# Substitutions in a minibinder against a Spirochaetota phosphoesterase

The target is a phosphoesterase from Spirochaetota, possibly a single domain of the full protein. Its binding site is a patch of loops, approached here by a helical minibinder of 70 residues.

Target sequence: MLLITADIHGSTEALKEIVDIAASRKVEQVLIAGDLCPREEPVFASLLSRLPGLVLVRGNSDVSYQFAQARIHLPPLVRTLSYQGLPITLTHGHVDVPYTVGGIVISGHTHIPHLKKDADGTLWLNPGSPSRPRSSSGATYALIDTEGVGIHRLKTHSPFLYHRFKSS

Starting binder sequence: SNRRYHKFNADERAEYIQILLQAARKQAAQAKTAEKRRRFEALARKIERQAREGTADFEELYQEYRRIQQ

The predicted pose of the binder on its target:
Amino acid sequence: MLLITADIHGSTEALKEIVDIAASRKVEQVLIAGDLCPREEPVFASLLSRLPGLVLVRGNSDVSYQFAQARIHLPPLVRTLSYQGLPITLTHGHVDVPYTVGGIVISGHTHIPHLKKDADGTLWLNPGSPSRPRSSSGATYALIDTEGVGIHRLKTHSPFLYHRFKSS
Amino acid sequence: SNRRYHKFNADERAEYIQILLQAARKQAAQAKTAEKRRRFEALARKIERQAREGTADFEELYQEYRRIQQ
């Protein structure tokens, strides 16, 4: 299981909620689609260190000196990985990037949850923001497992958008 | 849609250009037809040249990449 988030914008409260979800759901990796905007304070750093298998990309609000003060390497603009044979492109989405057609493209930036498959088979996922939502759904996050992709409300953990992978 | 960020600093622009170059090389290596392989190889050389000359326009090169990929 993967936990997908973005646009935390230095919120210690939101980061704590993500850590708690990752632990309770026994998440294998946490992917952050940019705009972490890390803080140097010890509580933020401690919470960040508890995220399992963290994969991070740089967003448009991420600046190198934030990361230097937090003692974290400045992340790349794009990361690619595979989850159970599915190619994943992780980016912030403020700039278009090359991706694998038919894979999953994860972006943030808009703070608006989005889950849609294109005609070419590419699945586009935006987890929204756990701290600064810009949608009536409120704060959100996403989960990817062997059965599909879901976007969940942070307050209730209820799914409200879901894509089922073909045949289990 | 995609009114994506239209301005970024020179270091980020260079990084995106290198990402696109590597993507074009990967597409050429994995191409199923000789025509697609040739088109992506030509694009990769164009990106390389324009990067060296400081004339690379990421948005234009990305659209060329997408036209070949489709």
């Amino acid at each position: 299981m993967l936990l997908i988030t973005a646009d935390i914008h230095g919120s210690t409260e939101a980061l704590k909620e993500i850590v708690d979800i990752a632990a309770s759901r026994k998440v294998e990796q946490v992917l952050i689609a940019g705009d972490l905007c890390p803080r140097e304070e010890p509580v933020f750093a401690s919470l960040l260190s508890r995220l399992p298998g963290l994969v991070l990309v740089r967003g448009n609000s991420d600046v190198s000196y934030q990361f230097a003060q937090a003692r974290i390497h400045l992340p790349p603009l794009v990361r690619t990985l595979s989850y159970q044979g599915l190619p994943i492109t992780l980016t912030h989405g403020h700039v278009d990037v090359p991706y694998t057609v038919g894979g999953i493209v994860i972006s943030g930036h808009t703070h608006i949850p989005h889950l849609k498959k294109d005609a070419d088979g590419t699945l586009w996922l935006n987890p929204g923001s756990p701290s600064r939502p810009r949608s009536s759904s409120g704060a959100t996050y996403a989960l990817i497992d062997t059965e599909g992709v879901g976007i969940h409300r942070l307050k209730t953990h209820s799914p409200f958008l879901y894509h089922r992978f073909k045949s289990s | 849609s995609n009114r994506r960020y239209h301005k970024f600093n020179a270091d980020e622009r260079a990084e995106y250009i290198q990402i696109l170059l590597q993507a074009a090389r990967k597409q050429a290596a994995q191409a199923k037809t000789a025509e697609k392989r040739r088109r992506f190889e030509a694009l990769a050389r164009k990106i390389e040249r324009q990067a060296r000359e400081g004339t690379a326009d990421f948005e234009e090169l990305y659209q060329e990449y997408r036209r070949i990929q489709q």

The site centres on target residues H94 to V101, which offer exposed backbone, the acidic D96 and the nonpolar V95, V97 and P98. Target L77, V78 and the basic R58 lie alongside. The binder meets this surface with its N-terminal loop and helices 1 and 3.

All structures are computer models, and all binding effects are predicted from them rather than measured. Each variant is built on and compared with the working design, meaning the best so far.

## 1. Q69M

Binder Q69, in helix 3, hydrogen-bonds to the backbone of target Y99 and touches V101. Methionine here is predicted to worsen binding.

M69 makes no lasting contact and the binder shifts, separating its I19 and L20 from target P98 and breaking the bond from its R66 to Y99. The glutamine amide probably helps hold this edge in place. Q69 stays.

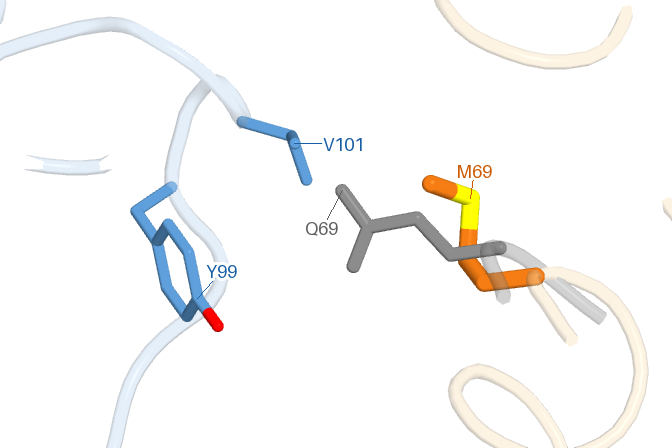
Q69M beside target Y99 and V101, with the old side chain in gray, the new one in orange and target residues in blue. Throughout, dashed lines are the polar contacts of just the one model drawn; the discussion ignores those that don't recur across predictions.

## 2. I19W+Y65F+Q69M

Binder I19, in helix 1, rests against target V78 and P98. In helix 3, Y65 also meets P98, while Q69 reaches Y99 and V101. Against this target, the variant is modelled as a far worse binder than the working design.

No reliable placement emerges, and the variant is set aside. Tryptophan may be too bulky for position 19, but its effect cannot be separated from those of Y65F and the already unfavorable Q69M.

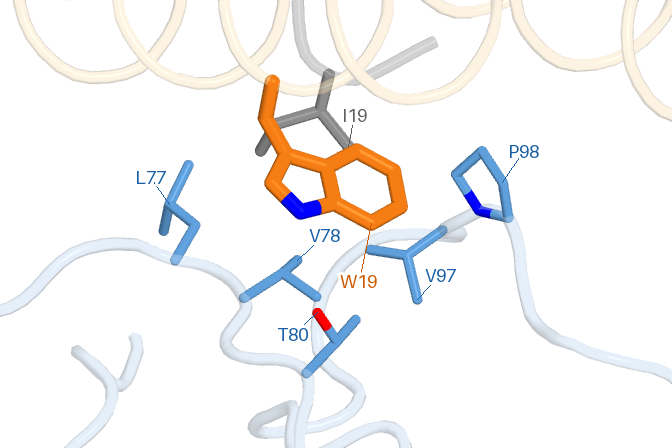
I19W with target L77, V78, T80, V97 and P98.

## 3. R4E

Binder R4, in the N-terminal loop, forms a salt bridge with target D96. The predicted outcome of reversing its charge is a gain of affinity.

E4 lies against target H94 and hydrogen-bonds to H109, and binder F8 also gains contact with H94. Glutamate can accept a hydrogen bond from histidine, which may seat the loop better than the original salt bridge does. R4E enters the working design.

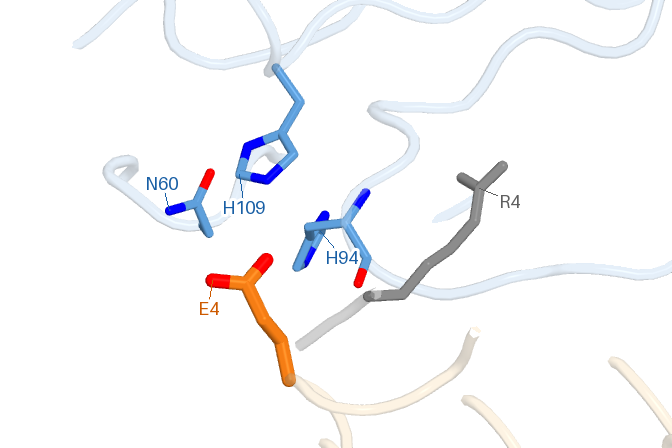
R4E with target N60, H94 and H109, the old binder superimposed on the new pose.

## 4. R66W

Binder R66, in helix 3, lies along target Y99 and hydrogen-bonds to it. Assessed against the target, R66W shows a large loss in predicted affinity.

The model cannot place this binder with confidence. A rigid indole may be unable to reproduce the reach and bonding geometry of arginine. R66 is kept.

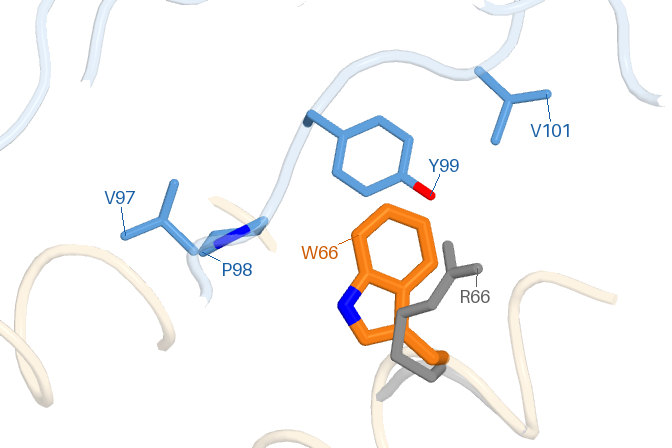
R66W laid onto the earlier pose, with target V97, P98, Y99 and V101.

## 5. N2D+F8Y+Y16S

In the binder loop, N2 touches target V95 and D96 and bonds to the D96 backbone, while F8 covers H94 and V95. Binder Y16, in helix 1, contacts L77, V95 and V97 and bonds to H94. The computed change in binding is a large decrease.

The binder adopts a different pose, with D2 and Y8 disengaged and S16 only grazing target P76. Removing the ring at position 16 plausibly costs nonpolar contact, although any of the three substitutions could contribute. None is retained.

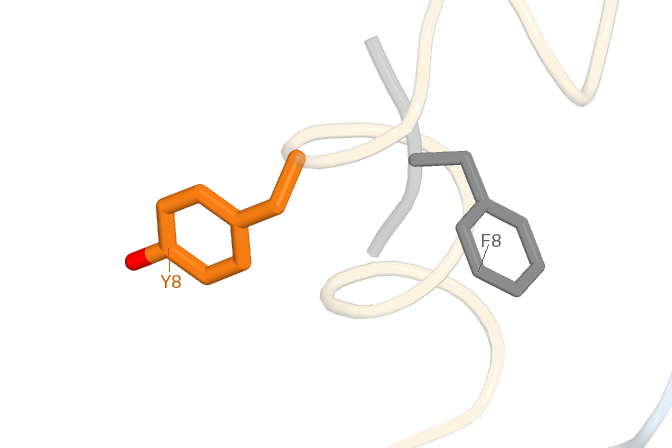
F8Y, with the old binder superimposed on the new pose.

## 6. R3K

Binder R3, in the loop, has no persistent target contact at this stage. Consider lysine in its place, which is expected to leave binding about the same.

K3 forms a salt bridge with target D96 and bonds to the G93 backbone, and binder N2 gains a backbone hydrogen bond with H109. Binder F8, however, loses H94. The gains and losses may offset each other, and the working design keeps R3.

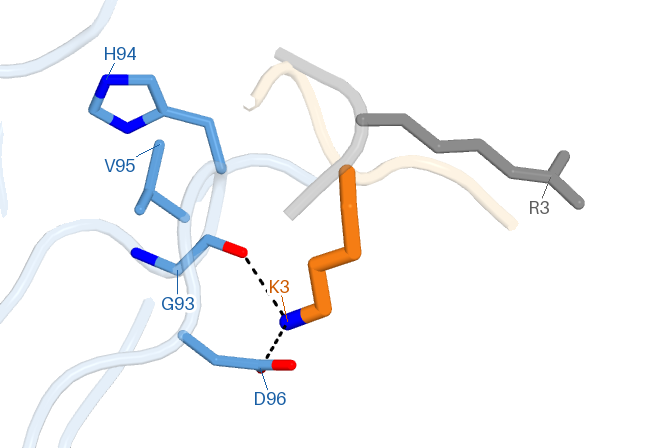
R3K with target G93, H94, V95 and D96, the old binder superimposed on the new pose.

## 7. Y65L

Binder Y65, in helix 3, sits against target P98. The leucine variant is predicted to be a better binder than the working design.

L65 still meets P98, suggesting that an aliphatic side chain suffices. Elsewhere, binder E4 gains target N60, Y5 bonds to the D96 backbone and F8 trades H94 for L77, while Y16 loses its H94 bond and V97 contact. The benefit may come from this wider adjustment. Y65L is carried forward with R4E.

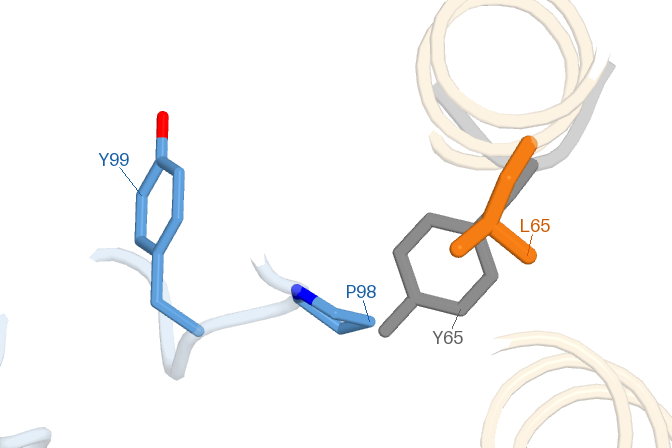
Y65L with target P98 and Y99.

## 8. E15V

Binder E15, in helix 1, forms a salt bridge with target R58, touches L77 and bonds to its backbone. For E15V, the predicted outcome is a large loss of affinity.

No dependable pose is found. Valine can supply neither the charge nor the side-chain hydrogen bond, so helix 1 probably loses an anchor. E15 stays.

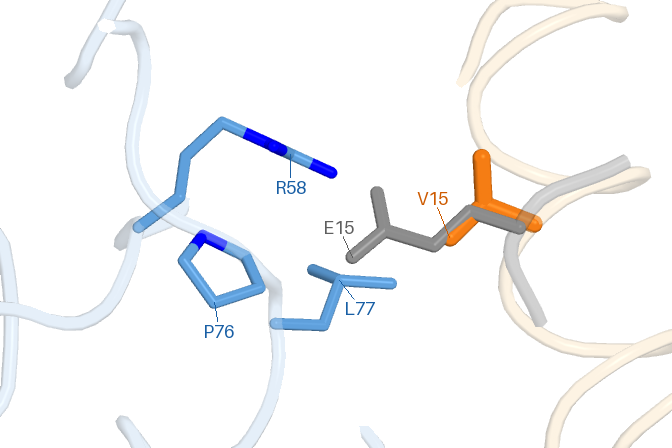
E15V laid onto the earlier pose, with target R58, P76 and L77.

## 9. R3N+E4I+E12Q

Binder R3 now touches target V95 and pairs with D96. Binder E4 bonds to N60, H109 and, through its backbone, H94, while E12 in helix 1 pairs with R58. Modelled against the target, the variant shows a large loss in affinity.

N3 disengages, I4 moves against V95 and Q12 only brushes R58. Binder F8 and Y16 both lose L77. Removing two salt bridges and the E4 carboxylate together is the likely cause, with individual shares unknown. The working design is unchanged.

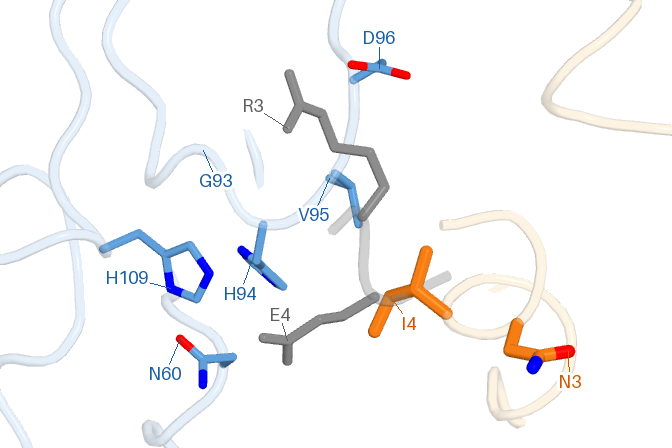
E4I and R3N with target N60, G93, H94, V95, D96 and H109.

## 10. Y5N

Binder Y5, in the loop, leans on target V95 and bonds to the D96 backbone. With asparagine, computed binding decreases sharply.

N5 has no stable contact, and binder E4 loses its packing against N60 and H94. Binder H6 moves onto H94 and V95, while binder E59 approaches the like-charged D96. The tyrosine ring appears to keep the loop in register, and it is retained.

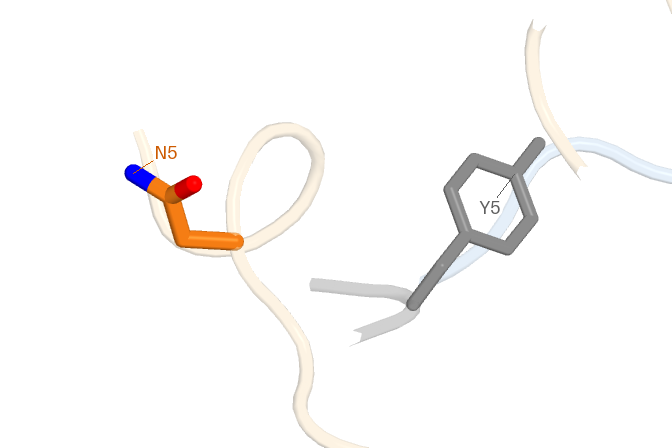
Y5N, with the old binder superimposed on the new pose.

## 11. Y5H+F8E+A23L

Binder Y5 and F8 share target V95, with Y5 also bonding to D96 and F8 reaching L77. Binder A23, in helix 1, touches P98. This combination is predicted to worsen binding greatly.

The binder's position becomes uncertain. A charge against L77 and V95, a smaller ring at position 5 and crowding near P98 are all possible causes. The variant is dropped.

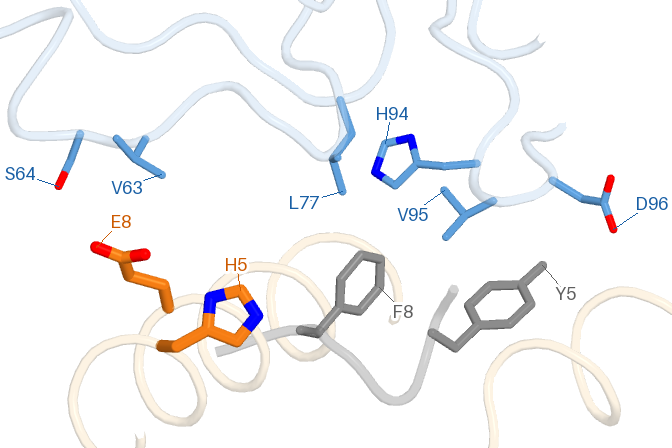
F8E and Y5H laid onto the earlier pose, with target residues including L77, H94, V95 and D96.

## 12. Y5R+E15D+R66H

Binder Y5 engages target V95 and D96, E15 engages R58 and L77, and R66 engages Y99. The variant is expected to bind the target far less well than the working design.

R5 finds no steady partner, H66 scarcely reaches Y99, and binder R3 and E4 lose contacts. D15 touches P76 and L77 and keeps the backbone bond but lacks the R58 salt bridge, perhaps because aspartate is too short. With three regions changed, no single cause can be assigned. None of the substitutions is kept.

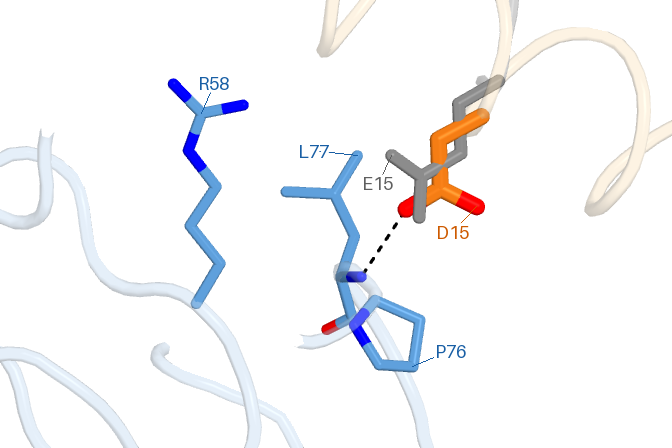
E15D with target R58, P76 and L77.

## 13. E4R+Y5F+R66K

Binder E4 bonds to target N60, H94 and H109, Y5 to the D96 backbone, and R66 to Y99. The predicted outcome for this set is a loss of affinity.

R4 still touches H94 and F5 still touches V95, but neither keeps its hydrogen bonds. K66 retains the bond to Y99. Binder Y16 loses packing against L77 and D96, and binder E59 nears D96. The missing loop bonds may explain the decline, though no substitution is isolated. The working design stands.

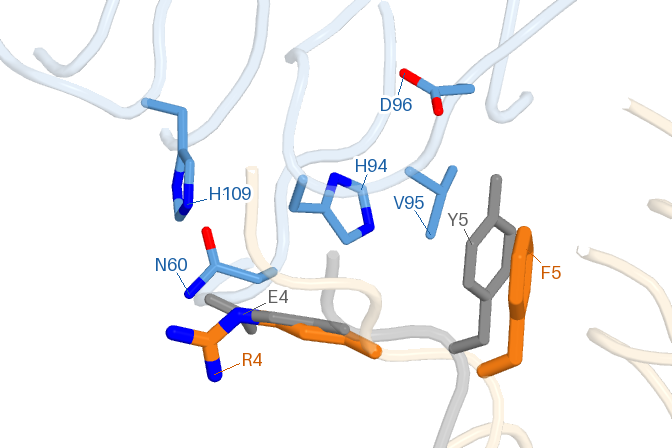
E4R and Y5F with target N60, H94, V95, D96 and H109.

## 14. R3K+A51G+L65Y

Binder R3 contacts target V95 and D96, A51 in helix 2 has no regular target contact, and L65 meets P98. Evaluated against the target, the variant shows a gain in predicted affinity.

K3 keeps the D96 salt bridge and adds a bond to the G93 backbone. G51 remains without contact, Y65 meets P98, and binder Q69 regains its bond to the Y99 backbone. The added bonds may help, but the contacts do not fully explain the result: earlier, R3K alone is neutral and leucine outranks tyrosine at position 65. These effects seem to depend on context. All three substitutions enter the working design.

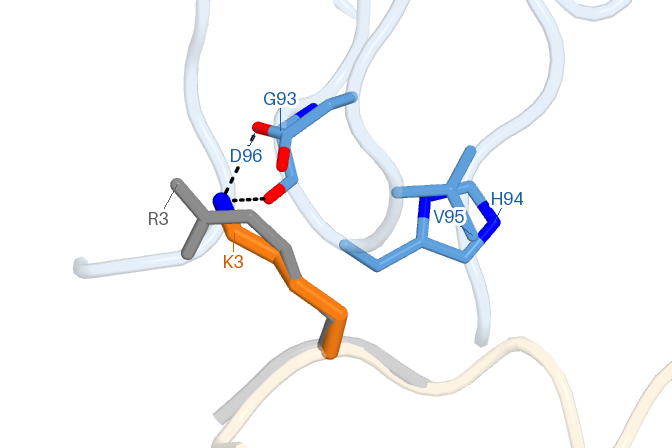
R3K with target G93, H94, V95 and D96.

## 15. E12T

Binder E12, in helix 1, forms a salt bridge with target R58. The modelled change in binding for E12T is a large decrease.

The binder takes a different pose, in which T12 makes only glancing contact with target D20. Threonine is short and uncharged, and the result suggests that binder E15 alone cannot hold the helix at R58. E12 is kept.

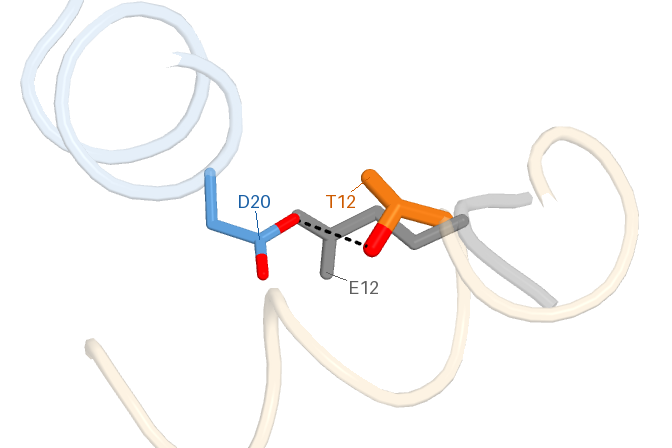
E12T with target D20, the old binder superimposed on the new pose.

## 16. Y5F+E12P+Y62F

Binder Y5 contacts target V95 and D96, and E12 pairs with R58. Binder Y62, in helix 3, spans D96 to P98 and bonds to the V97 backbone. Together, the substitutions are predicted to weaken binding severely.

The pose shifts, F5 disengages, P12 hardly reaches L77, and binder K3 loses contacts. F62 keeps its packing without the hydrogen bond. Proline removes a charge and may distort helix 1, while both missing hydroxyls could add to the cost. The variant is not adopted.

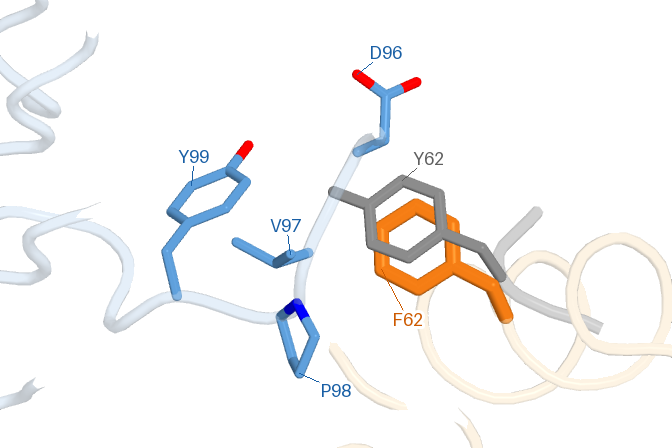
Y62F with target D96, V97, P98 and Y99.

## 17. E15K+Y16I+R66Y

Binder E15 engages target R58 and L77, Y16 now touches L77 and D96 and bonds to the D96 backbone, and R66 meets Y99. The variant is computed to be a far worse binder than the working design.

The model yields no trustworthy arrangement. Repulsion between K15 and target R58 is plausible, but the other two substitutions also alter interface residues. None is carried forward.

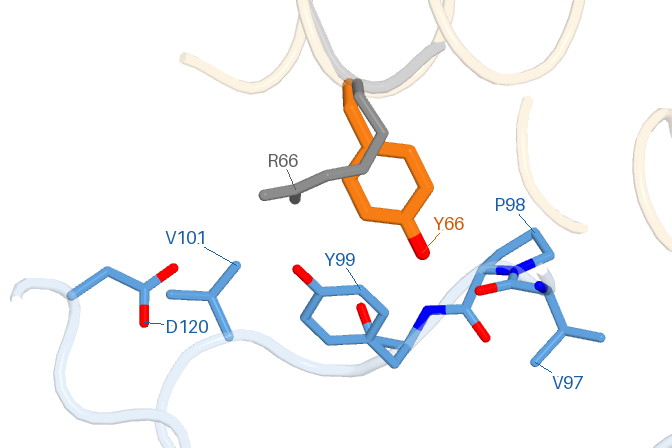
R66Y laid onto the earlier pose, with target V97, P98, Y99, V101 and D120.

## The resulting design and the target's preferences

The best design overall is variant 14, which differs from the start by R3K+R4E+A51G. Its predicted binding is far better than that of the start, and its interface is modelled with confidence.

Final binder sequence: SNKEYHKFNADERAEYIQILLQAARKQAAQAKTAEKRRRFEALARKIERQGREGTADFEELYQEYRRIQQ

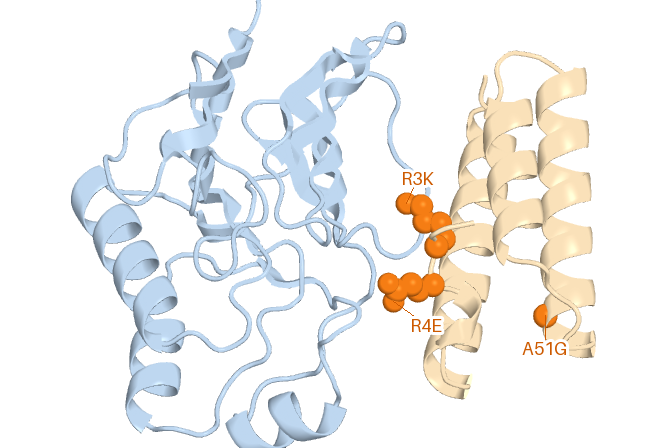
The final complex, with the target in pale blue, the binder in pale orange and side chains that differ from the start as orange spheres.

In the binder's N-terminal loop, the predictions favor lysine or arginine at position 3 for target D96, glutamate at 4 for H94 and H109, and tyrosine at 5 for V95 and the D96 backbone. In helix 1, they favor glutamates at both 12 and 15, facing target R58. In helix 3, they favor arginine at 66 and glutamine at 69 for target Y99, while position 65 can meet P98 with either tyrosine or leucine.

Binder F8, Y16, I19, L20, A23 and Y62 cover the nonpolar surface formed by target L77, V78, V95, V97 and P98. None is varied alone, so the case for keeping each is less direct.

The predictions argue against removing either acid near R58, putting a small polar residue at position 5, or replacing the hydrogen-bonding side chains at 66 and 69 with largely nonpolar ones. Overall, they favor a close-fitting nonpolar centre held in place by salt bridges and by hydrogen bonds to the target's exposed loop backbone.